Reading a nanobody's interface with an ArsR-type domain through its mutants

The target was a bacterial ArsR-type helix-turn-helix domain, and the site was a patch of helices and adjoining loops.

Target sequence: MKKTASAFKAIGEPNRLKIVELLSSGEKCVCEIEAALDLPQNLVSHHLRVLREADLITVCCEAQWKHYSLNKKSINSLAKNLQNLTHKKCSNISPRKSCTL

Starting nanobody: EVQLVESGGGLVQPGGSLRLSCAASGRISDIGFMGWYRQAPGKGRELVAGIVIKYDRTGYADSVKGRFTISRDNAKNTLYLQMNSLRPEDTAVYYCAFLKVYRTDDGILVDYYWGQGTLVTVSS

Structure prediction before any mutation:
């Protein structure tokens, strides 16, 4: 639950969500991300760090020009965790009453 | 809406030089990214050099740093890649690209415009 909440907090920021959208089309360098977000490089680096620490993106350090990709495994796990909340079975005793409060 | 045409590729000996040109037709916005990408046979496409348009900030892959220089001529709407000290591992199809950014209320959309590519072969 803590890991799931931290991941949602990381992507629940407009610029960080935009980064996730950008990376859905494939790997990008920090320069491509900077250009797309139209933000100073230090702010972009901050957002990338938050996303990486939440394990939502991975970095490939080919020298000083870093490239970033979605961590699809982690993002898919997060989506599954949300789906599990909506699919969690109520008690076999009375599903309508248990689910509708 | 934006078309990119590369030129300047060819066969060159190791240690030689080439200058690639990318002529853009249509409007290049003040925001976005222009770059040179390359794809060697059996490999993925990689970014070689790029310019963040708003800040005129250039960047290079480590494999070409110090040997390649990217530049723009805004009056001619043209992007250049000067390639010096060429090596056999620089052999690839080189593509010019423009990353166009569309901003909406709910997010951003990006679209890449690609040229058809120009072949660079470095061989003795």

Numbering runs sequentially along each chain, without an antibody scheme. All structures and binding effects here were computed, and none was checked by experiment.

In the starting model, the nanobody's CDR1 lay against the target's Cys31 and Glu32, CDR2 formed salt bridges with Glu34 and Asp38, and CDR3 covered Lys18, Leu22, Ala36 and Leu37. Each mutant was made from, and compared with, the best design so far, called the baseline.

F33L in CDR1, with G50V and G59L in CDR2, left predicted affinity about the same. Leu33 kept the phenylalanine's contacts with the target's Cys31 and Glu32 and added Ala35, while the former glycines now reached Cys31 and Trp65. Framework Tyr37 lost its hydrogen bond to the target's Glu32, however, so gains and losses may have cancelled. The baseline stayed.

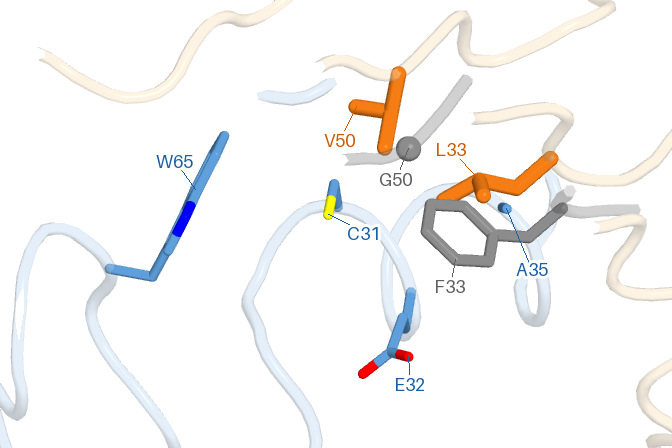
F33L and G50V beside the target's Cys31, Glu32, Ala35 and Trp65, with old side chains gray, new ones orange and target residues blue. Here and below, any dashes link polar atoms that lie close in one sampled model; some don't hold up in repeat predictions, and the text doesn't count them.

With Y55R in CDR2 and R103N in CDR3, the modelled interface improved greatly. Tyr55 had only grazed the target, whereas Arg55 formed a salt bridge with its Asp38, hydrogen-bonded to that residue's backbone and lay along Leu39 and Pro40. Arg103 had bonded to the backbone of the target's Ala36 and Leu37; Asn103 instead bonded to Lys18, as did the backbone of neighbouring Thr104. Adding a positive charge near an aspartate and removing one near a lysine both made chemical sense, though their shares could not be separated. This became the baseline.

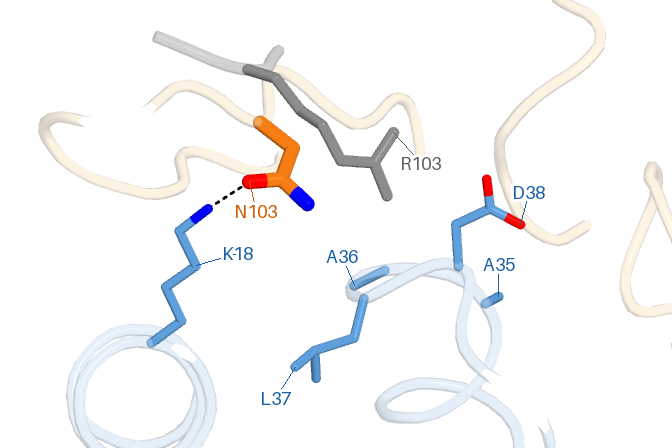
R103N with the target's Lys18 and Ala35 through Asp38.

I108S and Y112H, both in CDR3, were predicted to impair binding severely. Ile108 had nestled among the target's Lys18, Glu21, Leu22 and Ala36, which the small, polar serine hardly reached. His112 rested on the target's Lys28 but lacked the tyrosine's hydrogen bond to Glu32, and Asn103 also lost its hold on Lys18. Neither mutation was kept.

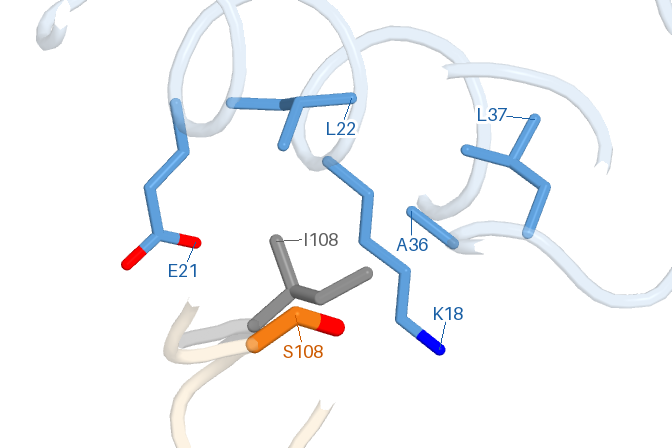
I108S with the target's Lys18, Glu21, Leu22, Ala36 and Leu37.

Predicted affinity fell sharply with R57F alone. In CDR2, Arg57 had made a salt bridge with the target's Glu34 and a hydrogen bond to Gln41, and a phenyl ring can form neither. The mutant could not be placed reliably on the target, so that explanation rested on the old contacts. Arginine stayed.

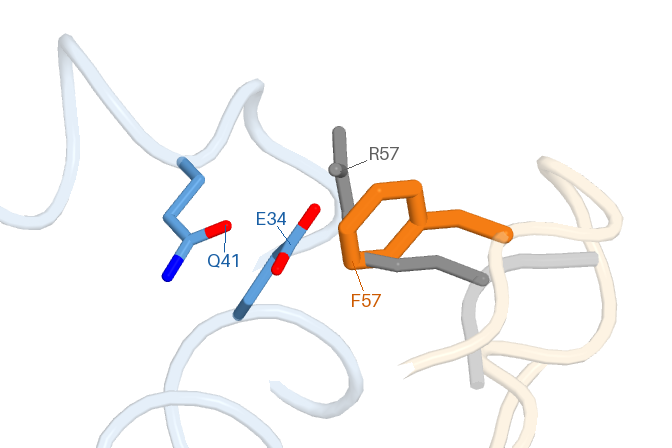
R57F near the target's Glu34 and Gln41.

The mutant carrying R57K and Y112S was predicted to bind worse and was dropped. Lys57 preserved the arginine's interactions with the target's Glu34 and Gln41, while Ser112 made no lasting contact where tyrosine had bonded to Glu32. That cast suspicion on the shortened side chain at 112, although a cost from the lysine could not be excluded.

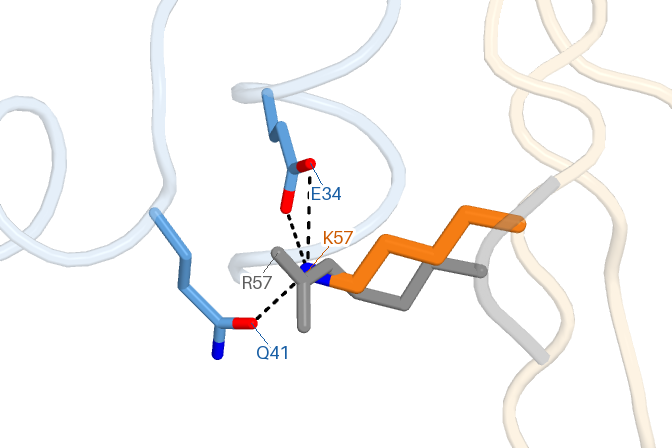
R57K near the target's Glu34 and Gln41.

G50S in CDR2 and T104D in CDR3 were predicted to be harmless, but brought no gain and were left out. Ser50 only brushed the target's Cys31 and Trp65, adding little over glycine. Position 104 bonded to the target's Lys18 through its backbone before and after, which probably explained why the side chain could change.

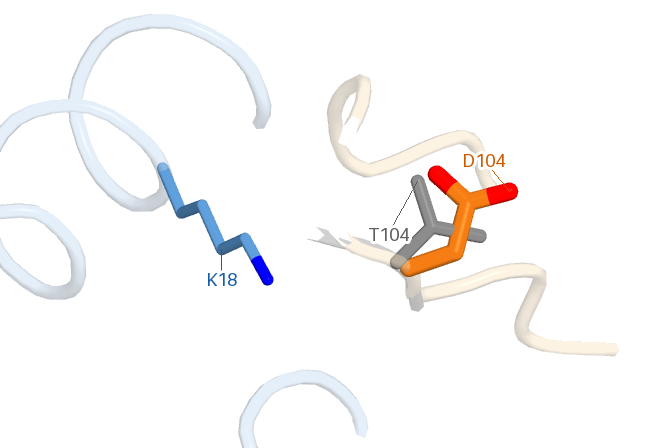
T104D beside the target's Lys18.

The CDR3 combination N103D, V110F and Y112F was predicted to be very harmful and was discarded. The original residues had engaged the target's Lys18, Leu22 and Glu32, respectively, but the mutant gave no trustworthy binding arrangement. Phe112 lacked the hydroxyl for bonding to Glu32, and Phe110 may have been too bulky, though no single cause could be identified.

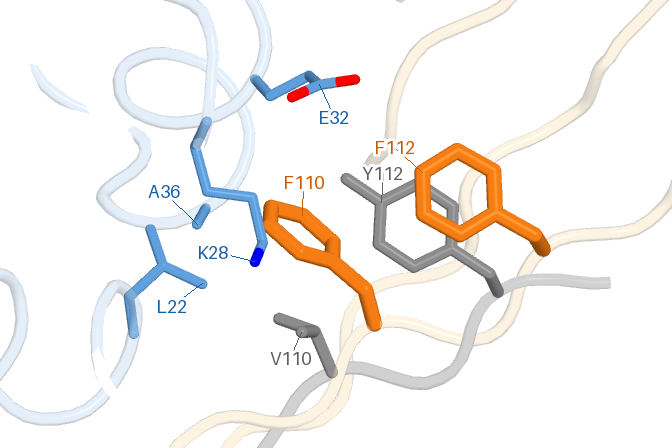
V110F and Y112F with the target's Leu22, Lys28, Glu32 and Ala36.

Under K54N and R55Y in CDR2, plus I108F in CDR3, the modelled interface deteriorated badly. Lys54 and Arg55 had both formed salt bridges with the target's Asp38. Their neutral replacements offered hydrogen bonds, Asn54 to Asp38 and the Ala35 backbone and Tyr55 to the Leu39 backbone, but no charge pairing. Phe108 retained the target's Lys18 and Leu22 while losing Glu21 and Ala36, perhaps because a flat ring fitted poorly. The baseline was unchanged.

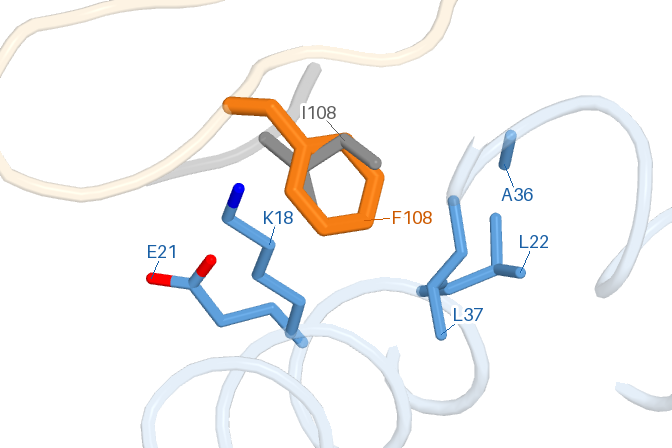
I108F with the target's Lys18, Glu21, Leu22, Ala36 and Leu37.

V52F by itself was predicted to impair binding greatly. This CDR2 valine had touched the target's Ala35, and phenylalanine added Cys31 and Glu34. Elsewhere, though, the nanobody's Phe33 lost the target's Glu32 and Asn103 lost Lys18. The ring may have wedged the partners out of alignment, a reminder that extra local contact can be costly. It was not kept.

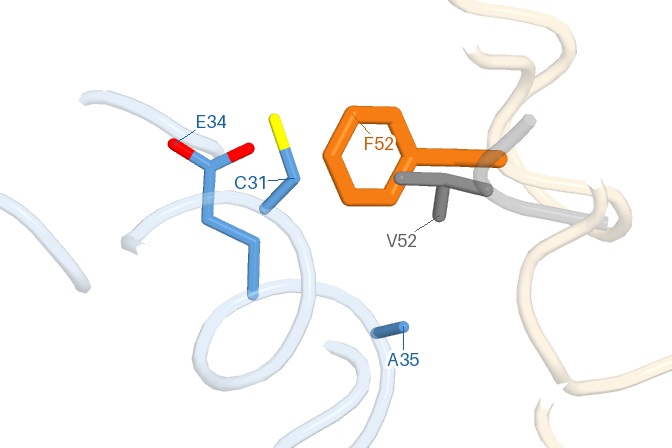
V52F against the target's Cys31, Glu34 and Ala35.

Predicted affinity fell with F33L, R55V and N103D. Leu33 retained only the target's Ala35, and Val55 lost the arginine's whole grip on Asp38, Leu39 and Pro40. Asp103 turned the hydrogen bond with the target's Lys18 into a salt bridge, but the backbone bond from Thr104 disappeared. The new charge pair apparently could not offset the losses, and the set was dropped.

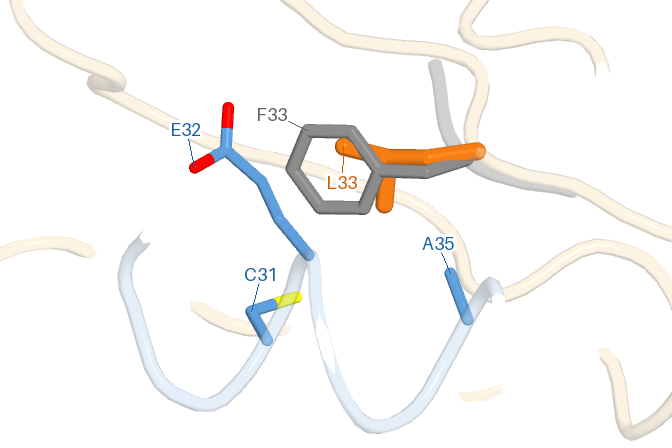
F33L with the target's Cys31, Glu32 and Ala35.

G107Y and V110I in CDR3 made little difference to predicted binding and were not adopted. Tyr107, like the glycine, merely skimmed the target. Ile110 extended the valine's contact with the target's Leu22 to Lys28, Glu32 and Ala36, but Ile108 lost its backbone bond to Glu21, possibly cancelling the benefit.

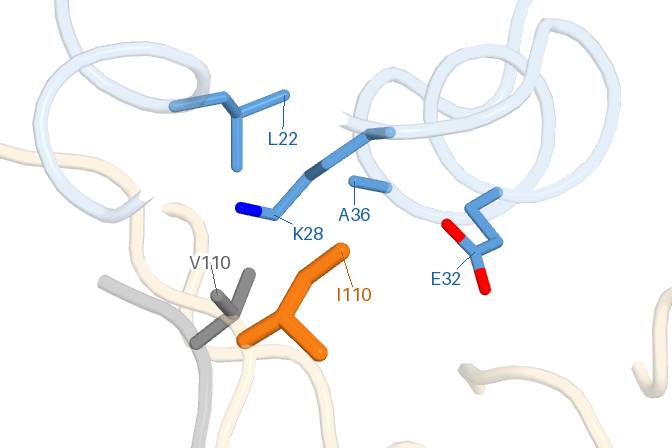
V110I among the target's Leu22, Lys28, Glu32 and Ala36.

On its own, V52I was predicted to be harmless, with no clear gain, so the baseline stood. Isoleucine kept the contact with the target's Ala35 and added Glu34 without the disruption seen with phenylalanine. There seemed to be room for an extra carbon, though not for a ring.

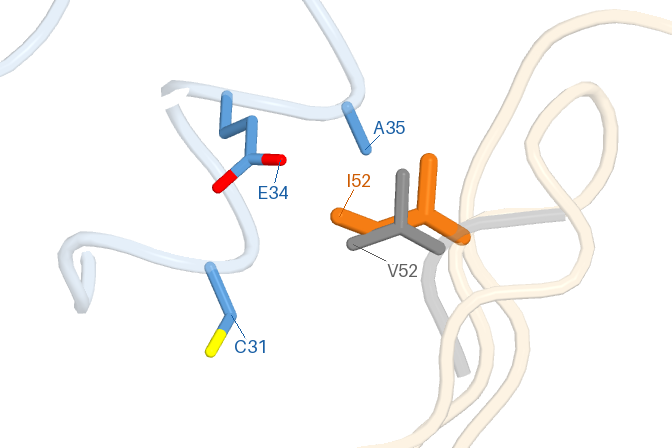
V52I against the target's Cys31, Glu34 and Ala35.

Combining F33L, V52I and K54R was predicted to improve binding. Leu33 gave up the target's Cys31 and Glu32, while Ile52 spread from Ala35 to Cys31 and Glu34, and framework Leu47 also reached Cys31. Arg54 kept the lysine's salt bridge with the target's Asp38. The smaller residue at 33 may have complemented the larger one at 52, or arginine may have paired better; the contacts did not settle it. All three entered the baseline.

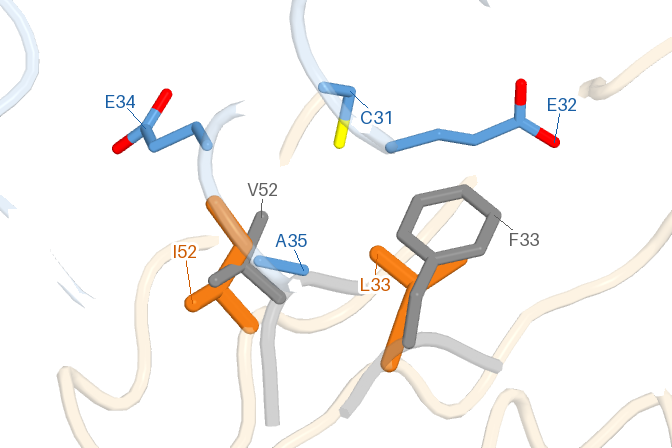
V52I and F33L with the target's Cys31, Glu32, Glu34 and Ala35.

The modelled interface deteriorated with L99V and I108V, which shortened two CDR3 side chains. Val99 no longer reached the target's Glu32. Val108 held on to Lys18 and Ala36 and kept its backbone bond to Glu21, but lost Leu22 and Leu37. Both looked too short to fill their spaces, and neither was retained.

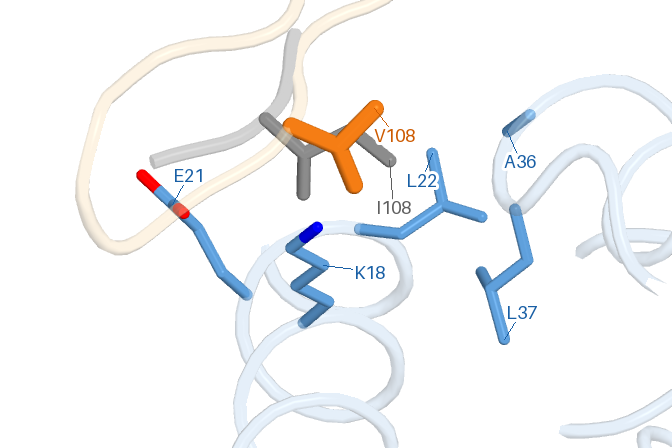
I108V with the target's Lys18, Glu21, Leu22, Ala36 and Leu37.

Predicted affinity rose with the single mutation L99M. Leucine had contacted only the target's Glu32, while methionine also reached Ala35 and Ala36, and the nanobody's Val110 regained a contact with Leu22 lost in the previous baseline. A longer, flexible side chain probably suited the shallow surface over those alanines. This became the baseline.

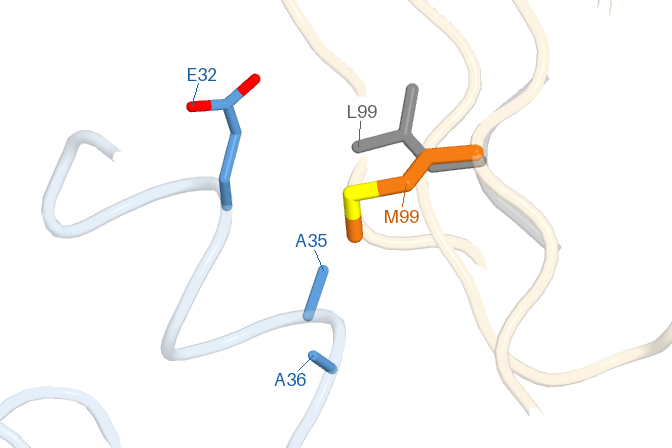
L99M over the target's Glu32, Ala35 and Ala36.

S29D and M34L in CDR1, with D105E in CDR3, left predicted binding essentially unchanged. None of these positions had a persistent target contact before or after, which fitted the result. They were not carried forward.

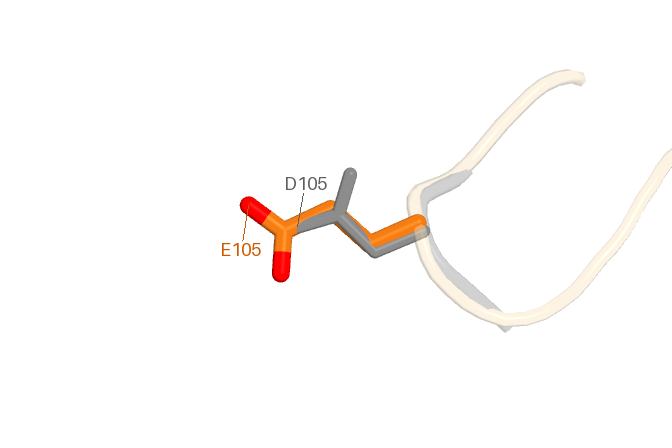
D105E, with no target residue close enough to draw.

The best design overall carried F33L, V52I, K54R, Y55R, L99M and R103N. It was predicted to bind far better than the starting nanobody, although confidence in its modelled interface was only moderate.

Final nanobody: EVQLVESGGGLVQPGGSLRLSCAASGRISDIGLMGWYRQAPGKGRELVAGIIIRRDRTGYADSVKGRFTISRDNAKNTLYLQMNSLRPEDTAVYYCAFMKVYNTDDGILVDYYWGQGTLVTVSS

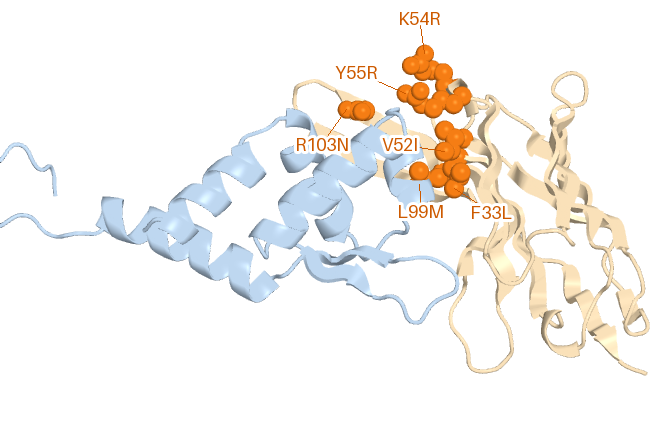
The final complex, with the target pale blue, the nanobody pale orange and the side chains that differ from the start as orange spheres.

For this target, the predictions favored positive charge in CDR2: Arg54 and Arg55 facing the target's Asp38, and Arg57 facing Glu34. Opposite the target's Lys18, they favored neutral Asn103, supported by the backbone of residue 104. Tyr112, like framework Tyr37, supplied a hydrogen bond to the target's Glu32, and every mutant replacing Tyr112 fared worse, though each carried other mutations.

Between these polar anchors, the models preferred well-sized, nonaromatic hydrophobic side chains: Leu33, Ile52 and Met99 over the target's helix around Ala35, and Ile108 against Leu22, Ala36 and Leu37. The clearest things to avoid were phenylalanines at nanobody positions 52 and 57. Combined mutants also argued against shortening 99 or 108, putting a ring at 108, or removing the positive charges facing the target's Asp38.